# Substitutions in an antibody Fv against a thioredoxin-like [2Fe-2S] ferredoxin

A glutamate near the target's C-terminus lies at the heart of this site, surrounded by side chains from both antibody chains. The target is a thioredoxin-like [2Fe-2S] ferredoxin from the Bacteroidota/Chlorobiota group.

Target sequence: MSKKYELPSQVVCMCMGSKCRKYNKDYYKDLKDALKKSHLHHQVEILKTDCTGRCKFAPVVCFQPQNRWLIDFSEKEWQKNIQDLFEIKL

Starting design: VH: QVQLVQSGSELKKPGASVKVSCKASGYTFTRFSLNWVRQAPGQGLEWMGWIFTYDGEPTYAQGFTGRFVFSLDTSVSTAYLQISSLKAEDTAVYYCARLGPPNPGSGTSVGQLAVWGQGTTVTVSS VL: DIQMTQSPSTLSASVGDRVTITCRASQSIGSMLAWYQQKPGKAPKLLIYKASSLQSGVPSRFSGSGSGTEFTLTISSLQPDDFATYYCQQRYNLPRTFGQGTKLEIK

The two are predicted to dock like this:
């Protein structure tokens, strides 16, 4: 049975520039795994991006459509935003 | 089939306590949070918060951070809403609801409350 | 908090009519809007998600549109079974606020 193609309702943009990737590579893996376990991986798309020009504020992510930007954030701040937006645990 | 079945109606006096149950079936209970929604007589729906069934961590909407307690018994796939020191204004129908999808892997409604319990009427009268 | 305002509060219409119910958000919520139908004594039922996507099992006479702050639910040809109260809800931010409801009464 072929899967129906759907556009995501939400997007997480994760900077993978050299300074950001030091943090965001693990955050990406954690989020990807959590979305799959919660059956959200078709509704929430993770877009990995090149350097956004904000590397001195690493790590950098943004959430769309909310246009919520996180910079220089802690793992706890990351976890709280994911929990609040998607109602899942990392 | 995914299903949420709630406990029966309760008639209570002011000052008493009540514990509403919400038993889940047809899916892995610990994989989906459960939301609680209140509806006072003749009023609209009011979101109360949710509980993570993974570890029992609750999140309460403002106004529900006192006398309202969300809890779990994962051994019987059941969530609970306990209301202490009942007041007349607590008279309402209380719903549990889960984010979609109704079936694992059929996820078009994943971010929305697609599965609802039948509701539990709590009546508080003096 | 994001306020969700529905209009009208009550709508009277006849079987076969086209009806439109609106929901306005106090700030942009993108397309993160759902519509629910509730009949007396029953739990709410999801009709529309992502503002315009029809939930499985919902008749095609129901449709949703809008994005940002203005959203509509349309019933193209009202049936007796559509007599109910309709709620919108946003899940863009916490708290997950509902609109106050629109009661659809059949003349």
């Amino acid at each position: 049975m072929s899967k129906k193609y759907e556009l995501p309702s939400q997007v997480v943009c994760m900077c993978m520039g050299s300074k950001c990737r030091k943090y965001n590579k693990d955050y990406y893996k954690d989020l990807k795994d959590a979305l799959k376990k919660s059956h959200l991986h078709h509704q929430v798309e993770i877009l990995k991006t090149d350097c956004t020009g904000r590397c001195k504020f690493a790590p950098v992510v943004c959430f769309q459509p909310q246009n919520r930007w996180l910079i220089d954030f802690s793992e706890k701040e990351w976890q709280k935003n994911i929990q609040d937006l998607f109602e899942i645990k990392l | 089939q995914v299903q949420l079945v709630q406990s029966g109606s309760e008639l209570k006096k002011p000052g008493a306590s009540v514990k509403v149950s919400c038993k889940a079936s047809g899916y892995t209970f610990t994989r989906f949070s459960l939301n609680w929604v209140r509806q006072a007589p003749g009023q609209g729906l009011e979101w109360m918060g949710w509980i993570f069934t993974y570890d029992g961590e609750p999140t309460y909407a403002q106004g529900f951070t006192g006398r309202f307690v969300f809890s779990l018994d994962t051994s019987v796939s059941t969530a609970y809403l306990q209301i202490s020191s009942l007041k007349a204004e607590d008279t309402a129908v209380y719903y549990c609801a889960r984010l979609g999808p109704p079936n694992p892997g059929s996820g078009t409604s994943v971010g929305q409350l697609a599965v609802w319990g039948q509701g539990t009427t709590v009546t508080v009268s003096s | 908090d994001i306020q969700m305002t529905q209009s009208p509060s009550t709508l009277s219409a006849s079987v076969g009519d086209r009806v439109t119910i609106t929901c306005r958000a106090s700030q942009s919520i993108g397309s993160m809007l759902a519509w629910y139908q509730q009949k007396p004594g029953k739990a709410p039922k999801l009709l529309i998600y992502k503002a315009s996507s029809l939930q499985s099992g919902v008749p095609s006479r129901f449709s949703g549109s809008g994005s940002g702050t203005e959203f509509t639910l349309t019933i193209s040809s009202l049936q007796p079974d559509d007599f109910a109260t309709y709620y919108c809800q946003q899940r863009y931010n916490l708290p997950r606020t509902f609109g106050q409801g629109t009661k659809l009464e059949i003349k």

All structures and binding effects here come from prediction, not measurement. Binder residues are marked VH or VL, and unmarked residues are the target's. Numbering is sequential along each chain.

## VL L94→A

VL L94 rests against the target's D84. Does the alanine variant bind more tightly than the starting design?

Result: No; predicted binding is weaker, so the start remains the running best. No reliable pose emerges, but alanine may be too short to preserve the packing.

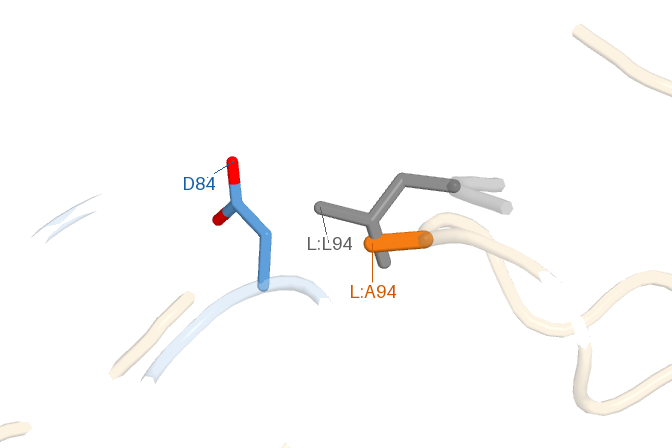
VL L94→A beside target D84, with the old side chain gray, the new one orange and target residues blue. In every panel, a dashed line is a polar contact in that particular model; the text counts only contacts that most of the models share.

## VL G30→D

VL G30 has no lasting target contact. Would aspartate hurt how this binder sticks?

Result: Yes, it is predicted to hurt, and glycine stays. The pose is uncertain, so contacts cannot explain the loss.

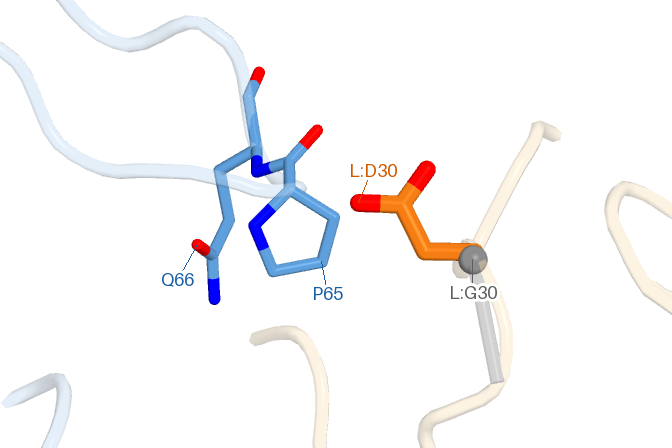
VL G30→D laid onto the earlier design's pose, with target P65 and Q66.

## VH V110→P

VH V110, in CDR-H3, lies against L40 and Q43. Does the proline variant retain less affinity than the running best?

Result: No, it holds far more predicted affinity and becomes the running best. Proline only grazes Q43, but VH P101 and VH S109 now pack against H39, and the VH S109 backbone hydrogen-bonds to Q43. Proline may stiffen the loop in a useful shape, outweighing a lost bond between VH S33 and E87.

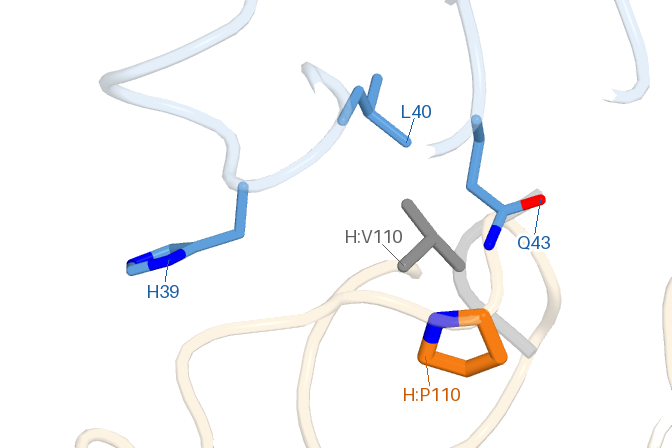
VH V110→P with target H39, L40 and Q43.

## VH L99→I

VH L99 packs against E87. Is the isoleucine variant an improvement over the running best?

Result: No, it is a large predicted step backward. Isoleucine still meets E87, but VH F52 loses its packing with E87 and I88, and VH F32 leaves H39. Branching nearer the backbone may displace neighboring loops.

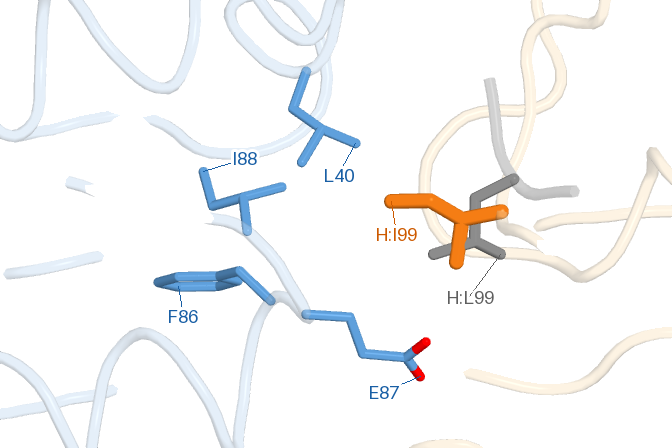
VH L99→I with target L40, F86, E87 and I88.

## VH D55→I / VL R96→N

VH D55 forms a salt bridge with K89. VL R96 forms one with E87 and hydrogen-bonds to the D84 backbone. Does replacing both bring about stronger binding?

Result: No, computed binding weakens sharply, with no dependable pose. Removing complementary charges is a plausible cause, though neither substitution can be blamed alone.

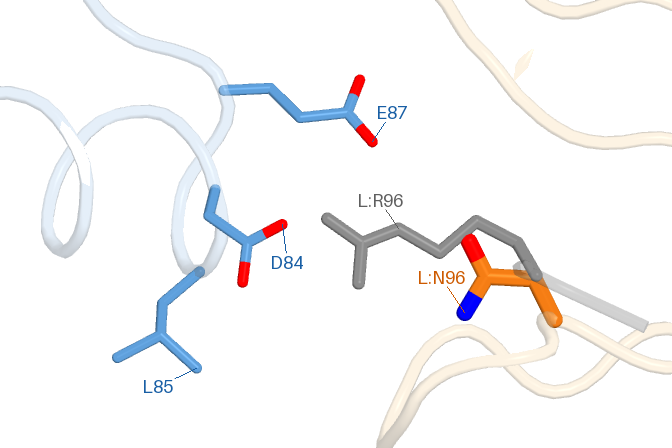
VL R96→N with target D84, L85 and E87.

## VH S109→F

VH S109 touches H39, and its backbone hydrogen-bonds to H39 and Q43. Does the phenylalanine variant bind more tightly?

Result: No; modelled binding is much weaker. The ring lies against H39 and L40, but the backbone bond to H39 disappears. Its bulk probably disturbs the close approach of the two backbones.

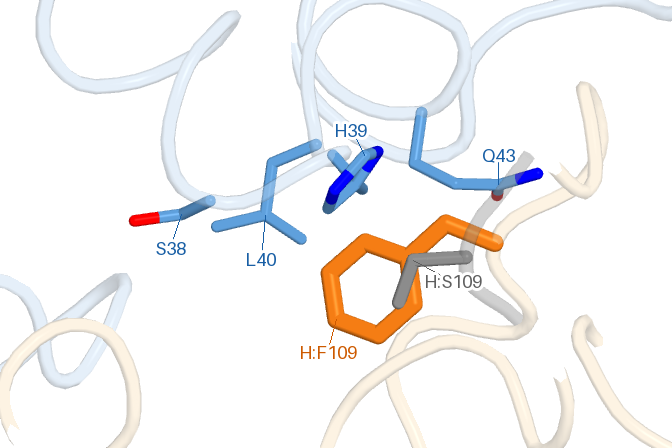
VH S109→F with target S38, H39, L40 and Q43.

## VL R96→P

VL R96, in CDR-L3, engages E87 and the D84 backbone. Would proline hurt binding?

Result: Yes, it is predicted to hurt badly, so arginine stays. Proline makes no consistent contact, and the binder adopts another pose. Losing arginine's charge and hydrogen-bond donors probably matters, and proline may also bend the loop.

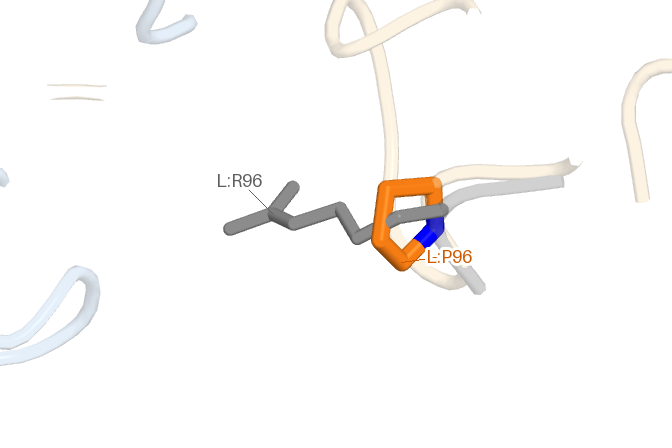
VL R96→P with the old binder laid onto the new pose and no target residue close enough to draw.

## VL Y92→F

VL Y92 sits against P65 and Q66, its backbone hydrogen-bonded to Q66. Does the phenylalanine variant retain less affinity?

Result: No, it is predicted to hold more, and is carried forward. Those contacts persist, and the VH G107 backbone gains a bond to H39. The hydroxyl appears dispensable, though the local contacts do not explain the gain.

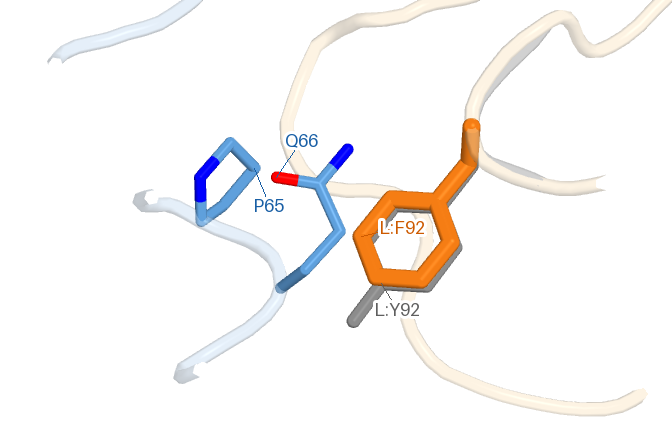
VL Y92→F with target P65 and Q66.

## VH Y54→E / VL M32→L

VH Y54 makes no stable contact, while VL M32 packs against Q10 and P65. Is this design an improvement over the running best?

Result: Yes, a predicted improvement, and both substitutions are kept. Leucine preserves the packing, glutamate just brushes K89, and VH D55 gains packing with K89. Extra negative charge near that lysine could help, as could the less flexible leucine; their contributions cannot be separated.

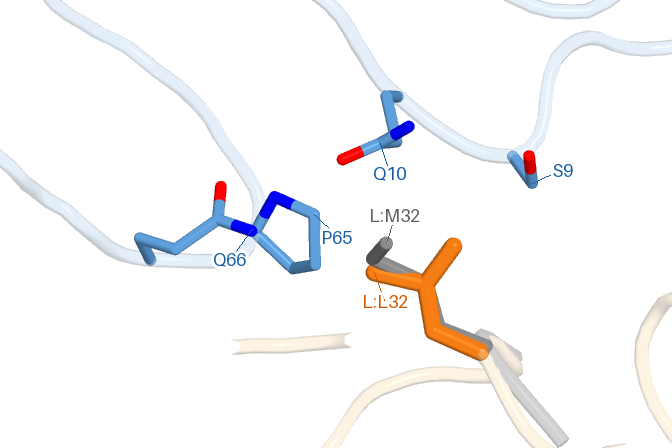
VL M32→L with target S9, Q10, P65 and Q66.

## VH R31→D / VH F32→P

In CDR-H1, VH R31 hydrogen-bonds to H39 and the K37 backbone, and VH F32 leans on H39. Does this pair of substitutions strengthen binding?

Result: Yes, stronger binding is predicted, making this the running best. Aspartate forms a salt bridge with K37, proline has no persistent contact, and VH P102 and VH T108 pick up contacts with H39. The charge reversal plausibly suits K37, but neither substitution is tested alone.

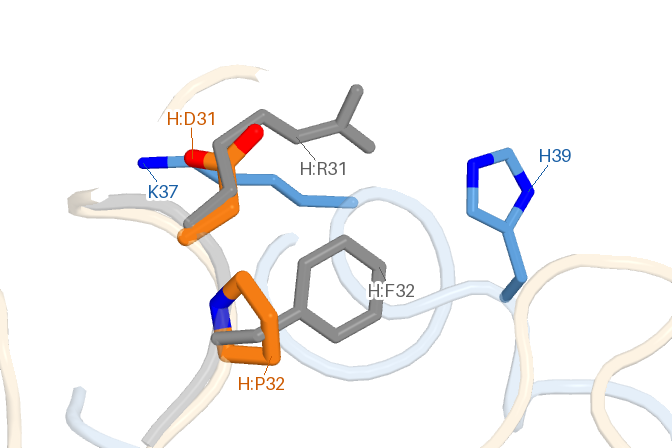
VH R31→D / VH F32→P with target K37 and H39.

## VH S106→A / VL R91→Y

VH S106 skims H42, and VL R91 forms a salt bridge with E87. Does this variant bind more tightly than the running best?

Result: No; predicted binding is far weaker. The alanine's backbone bonds to Q43, but tyrosine finds no steady partner, and VH S109 loses its backbone bond to H39. The missing salt bridge is a likely cause.

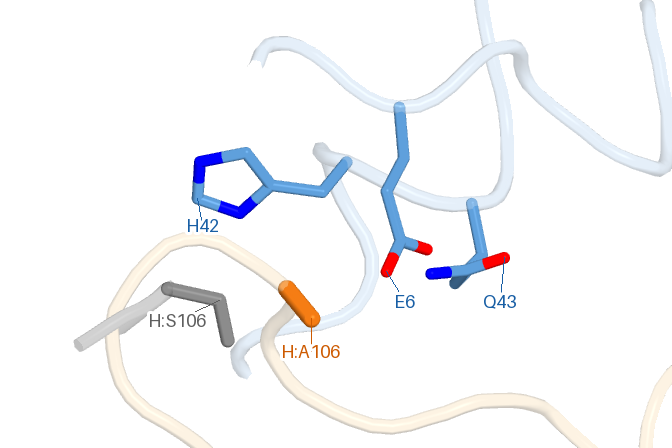
VH S106→A with target E6, H42 and Q43.

## VH P110→L / VL F92→L

VH P110 lightly touches Q43, and VL F92 packs against P65 and Q66. Would leucine at both positions hurt binding?

Result: Yes, it is expected to hurt, and neither is kept. VL L92 preserves the contacts and VH L110 packs against L40 and Q43, yet VH T108 loses its contacts with H39 and H42. Losing proline's constraint, the aromatic ring or both could be responsible.

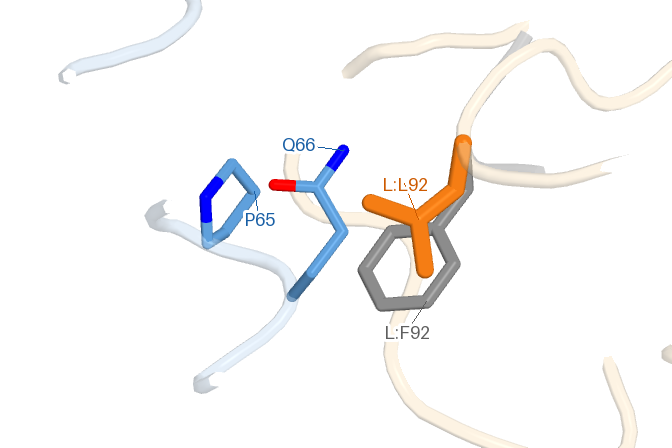
VL F92→L with target P65 and Q66.

## VH F52→Y / VL L32→F

VH F52 spans Q83, E87, I88 and K89, while VL L32 meets Q10 and P65. Does this design retain less affinity?

Result: Yes, it retains far less in the prediction. Tyrosine no longer packs against Q83, and VH N35 loses its hydrogen bond to E87, although VL R96 regains a salt bridge there. VL F32 keeps leucine's partners. Either larger side chain might shift the fit.

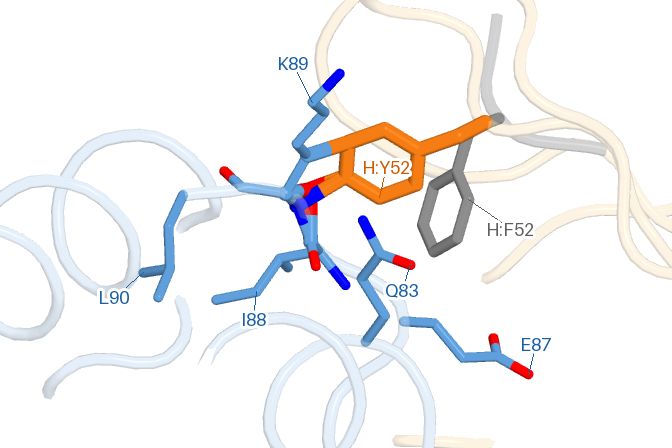
VH F52→Y with target Q83, E87, I88, K89 and L90.

## VL L32→F

The running best still has VL L32 against Q10 and P65. Is phenylalanine alone an improvement?

Result: No, it is a major computed setback. The ring also reaches S9, while VL K50 loses its contacts with S9 and the L7 backbone, suggesting crowding. This substitution could account for the previous design's loss, leaving the effect of VH F52→Y unresolved.

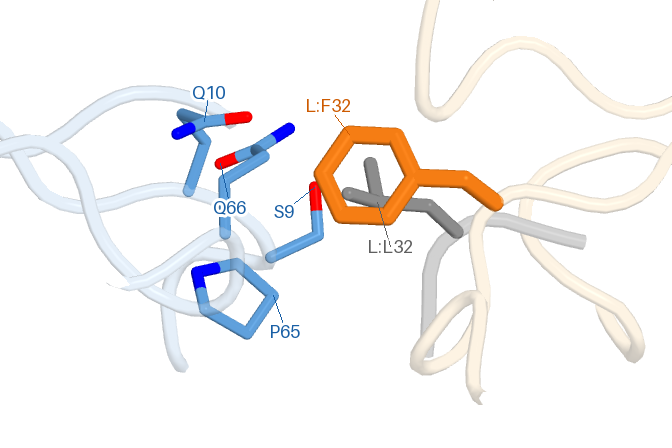
VL L32→F with target S9, Q10 and P65.

## VH S33→K / VH G111→N

VH S33 touches and hydrogen-bonds to E87, and VH G111 scarcely reaches L40. Do these substitutions bring about stronger binding?

Result: No, predicted binding weakens greatly. Lysine forms a salt bridge with E87 and asparagine packs against L40, but VH N35 and VH L99 lose their hold on E87. Added bulk at either position may cost more than the new charge pair returns.

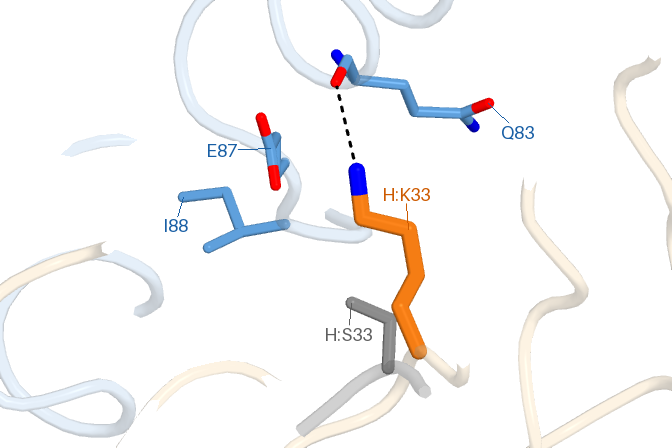
VH S33→K with target Q83, E87 and I88.

## VH S106→A

VH S106 makes only glancing contact with H42. With alanine as the sole substitution, does the design bind more tightly?

Result: No, predicted binding is essentially unchanged, and serine stays. Alanine has no regular contact, and VH T108 loses its bond to H39 at no evident cost. This points to VL R91→Y as the damaging half of the earlier pair.

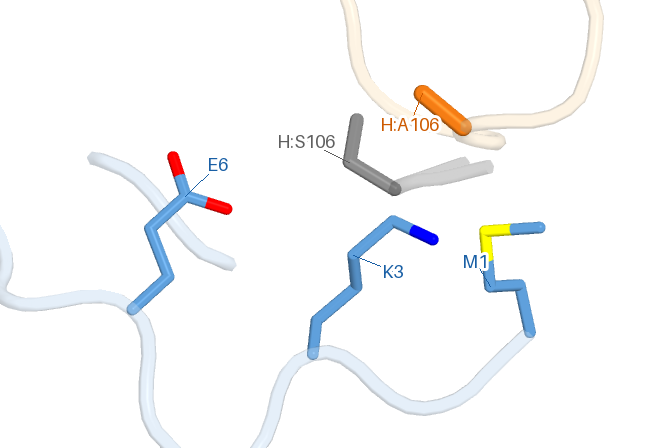
VH S106→A with target M1, K3 and E6.

## VH T108→K

VH T108 hydrogen-bonds to the H39 backbone and rests on H42. Would lysine hurt how this binder sticks?

Result: No, no real effect is predicted, and threonine stays. Lysine keeps the H42 packing and trades the hydrogen bond for a salt bridge with E6, perhaps an even exchange.

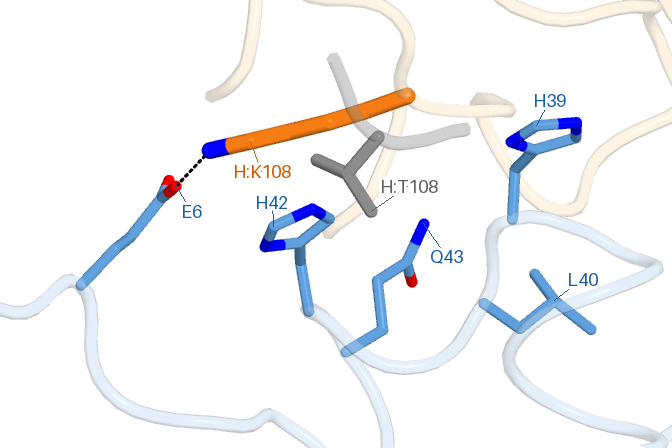
VH T108→K with target E6, H39, L40, H42 and Q43.

## What does this target want from a binder?

The best design overall carries VH R31→D / VH F32→P / VH Y54→E / VH V110→P / VL M32→L / VL Y92→F. It is predicted to bind far better than the start, with a confidently modelled interface.

Final design: VH: QVQLVQSGSELKKPGASVKVSCKASGYTFTDPSLNWVRQAPGQGLEWMGWIFTEDGEPTYAQGFTGRFVFSLDTSVSTAYLQISSLKAEDTAVYYCARLGPPNPGSGTSPGQLAVWGQGTTVTVSS VL: DIQMTQSPSTLSASVGDRVTITCRASQSIGSLLAWYQQKPGKAPKLLIYKASSLQSGVPSRFSGSGSGTEFTLTISSLQPDDFATYYCQQRFNLPRTFGQGTKLEIK

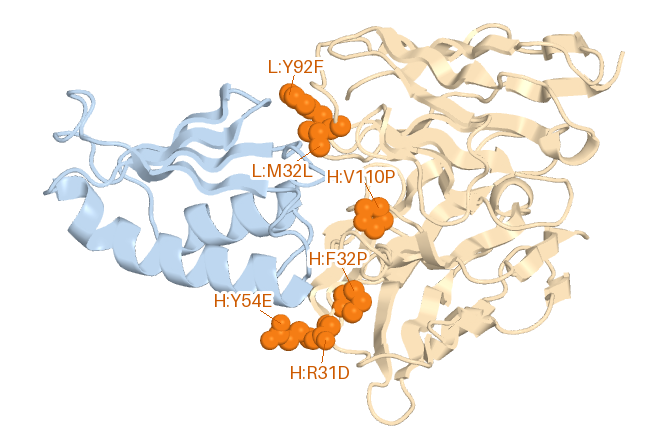
The whole final complex, with the target pale blue, the binder pale orange and side chains that differ from the start as orange spheres.

The predictions favor a snug pocket for E87: small hydrogen-bond donors at VH S33 and VH N35, hydrophobic walls from VH W50, VH F52 and VH L99, and positive charge from VL R91. Alongside it, they favor leucine at VL 94 against D84, and arginine at VL 96, which ends up bonded to the D84 and L85 backbones.

Acidic side chains appear to suit the target's lysines, with VH D31 facing K37, and VH D55 and VH E57 facing K89. Near H39 and Q43, the preference is for proline at VH 110 and a small residue at VH 109 that permits backbone pairing. Around P65, it is for phenylalanine at VL 92 and leucine at VL 32.

The predictions argue against replacing either CDR-L3 arginine, shortening VL L94 to alanine, or placing phenylalanine at VH 109 or VL 32, isoleucine at VH 99 or aspartate at VL 30. They favor preserving the fit of neighboring residues over adding contacts at any one position.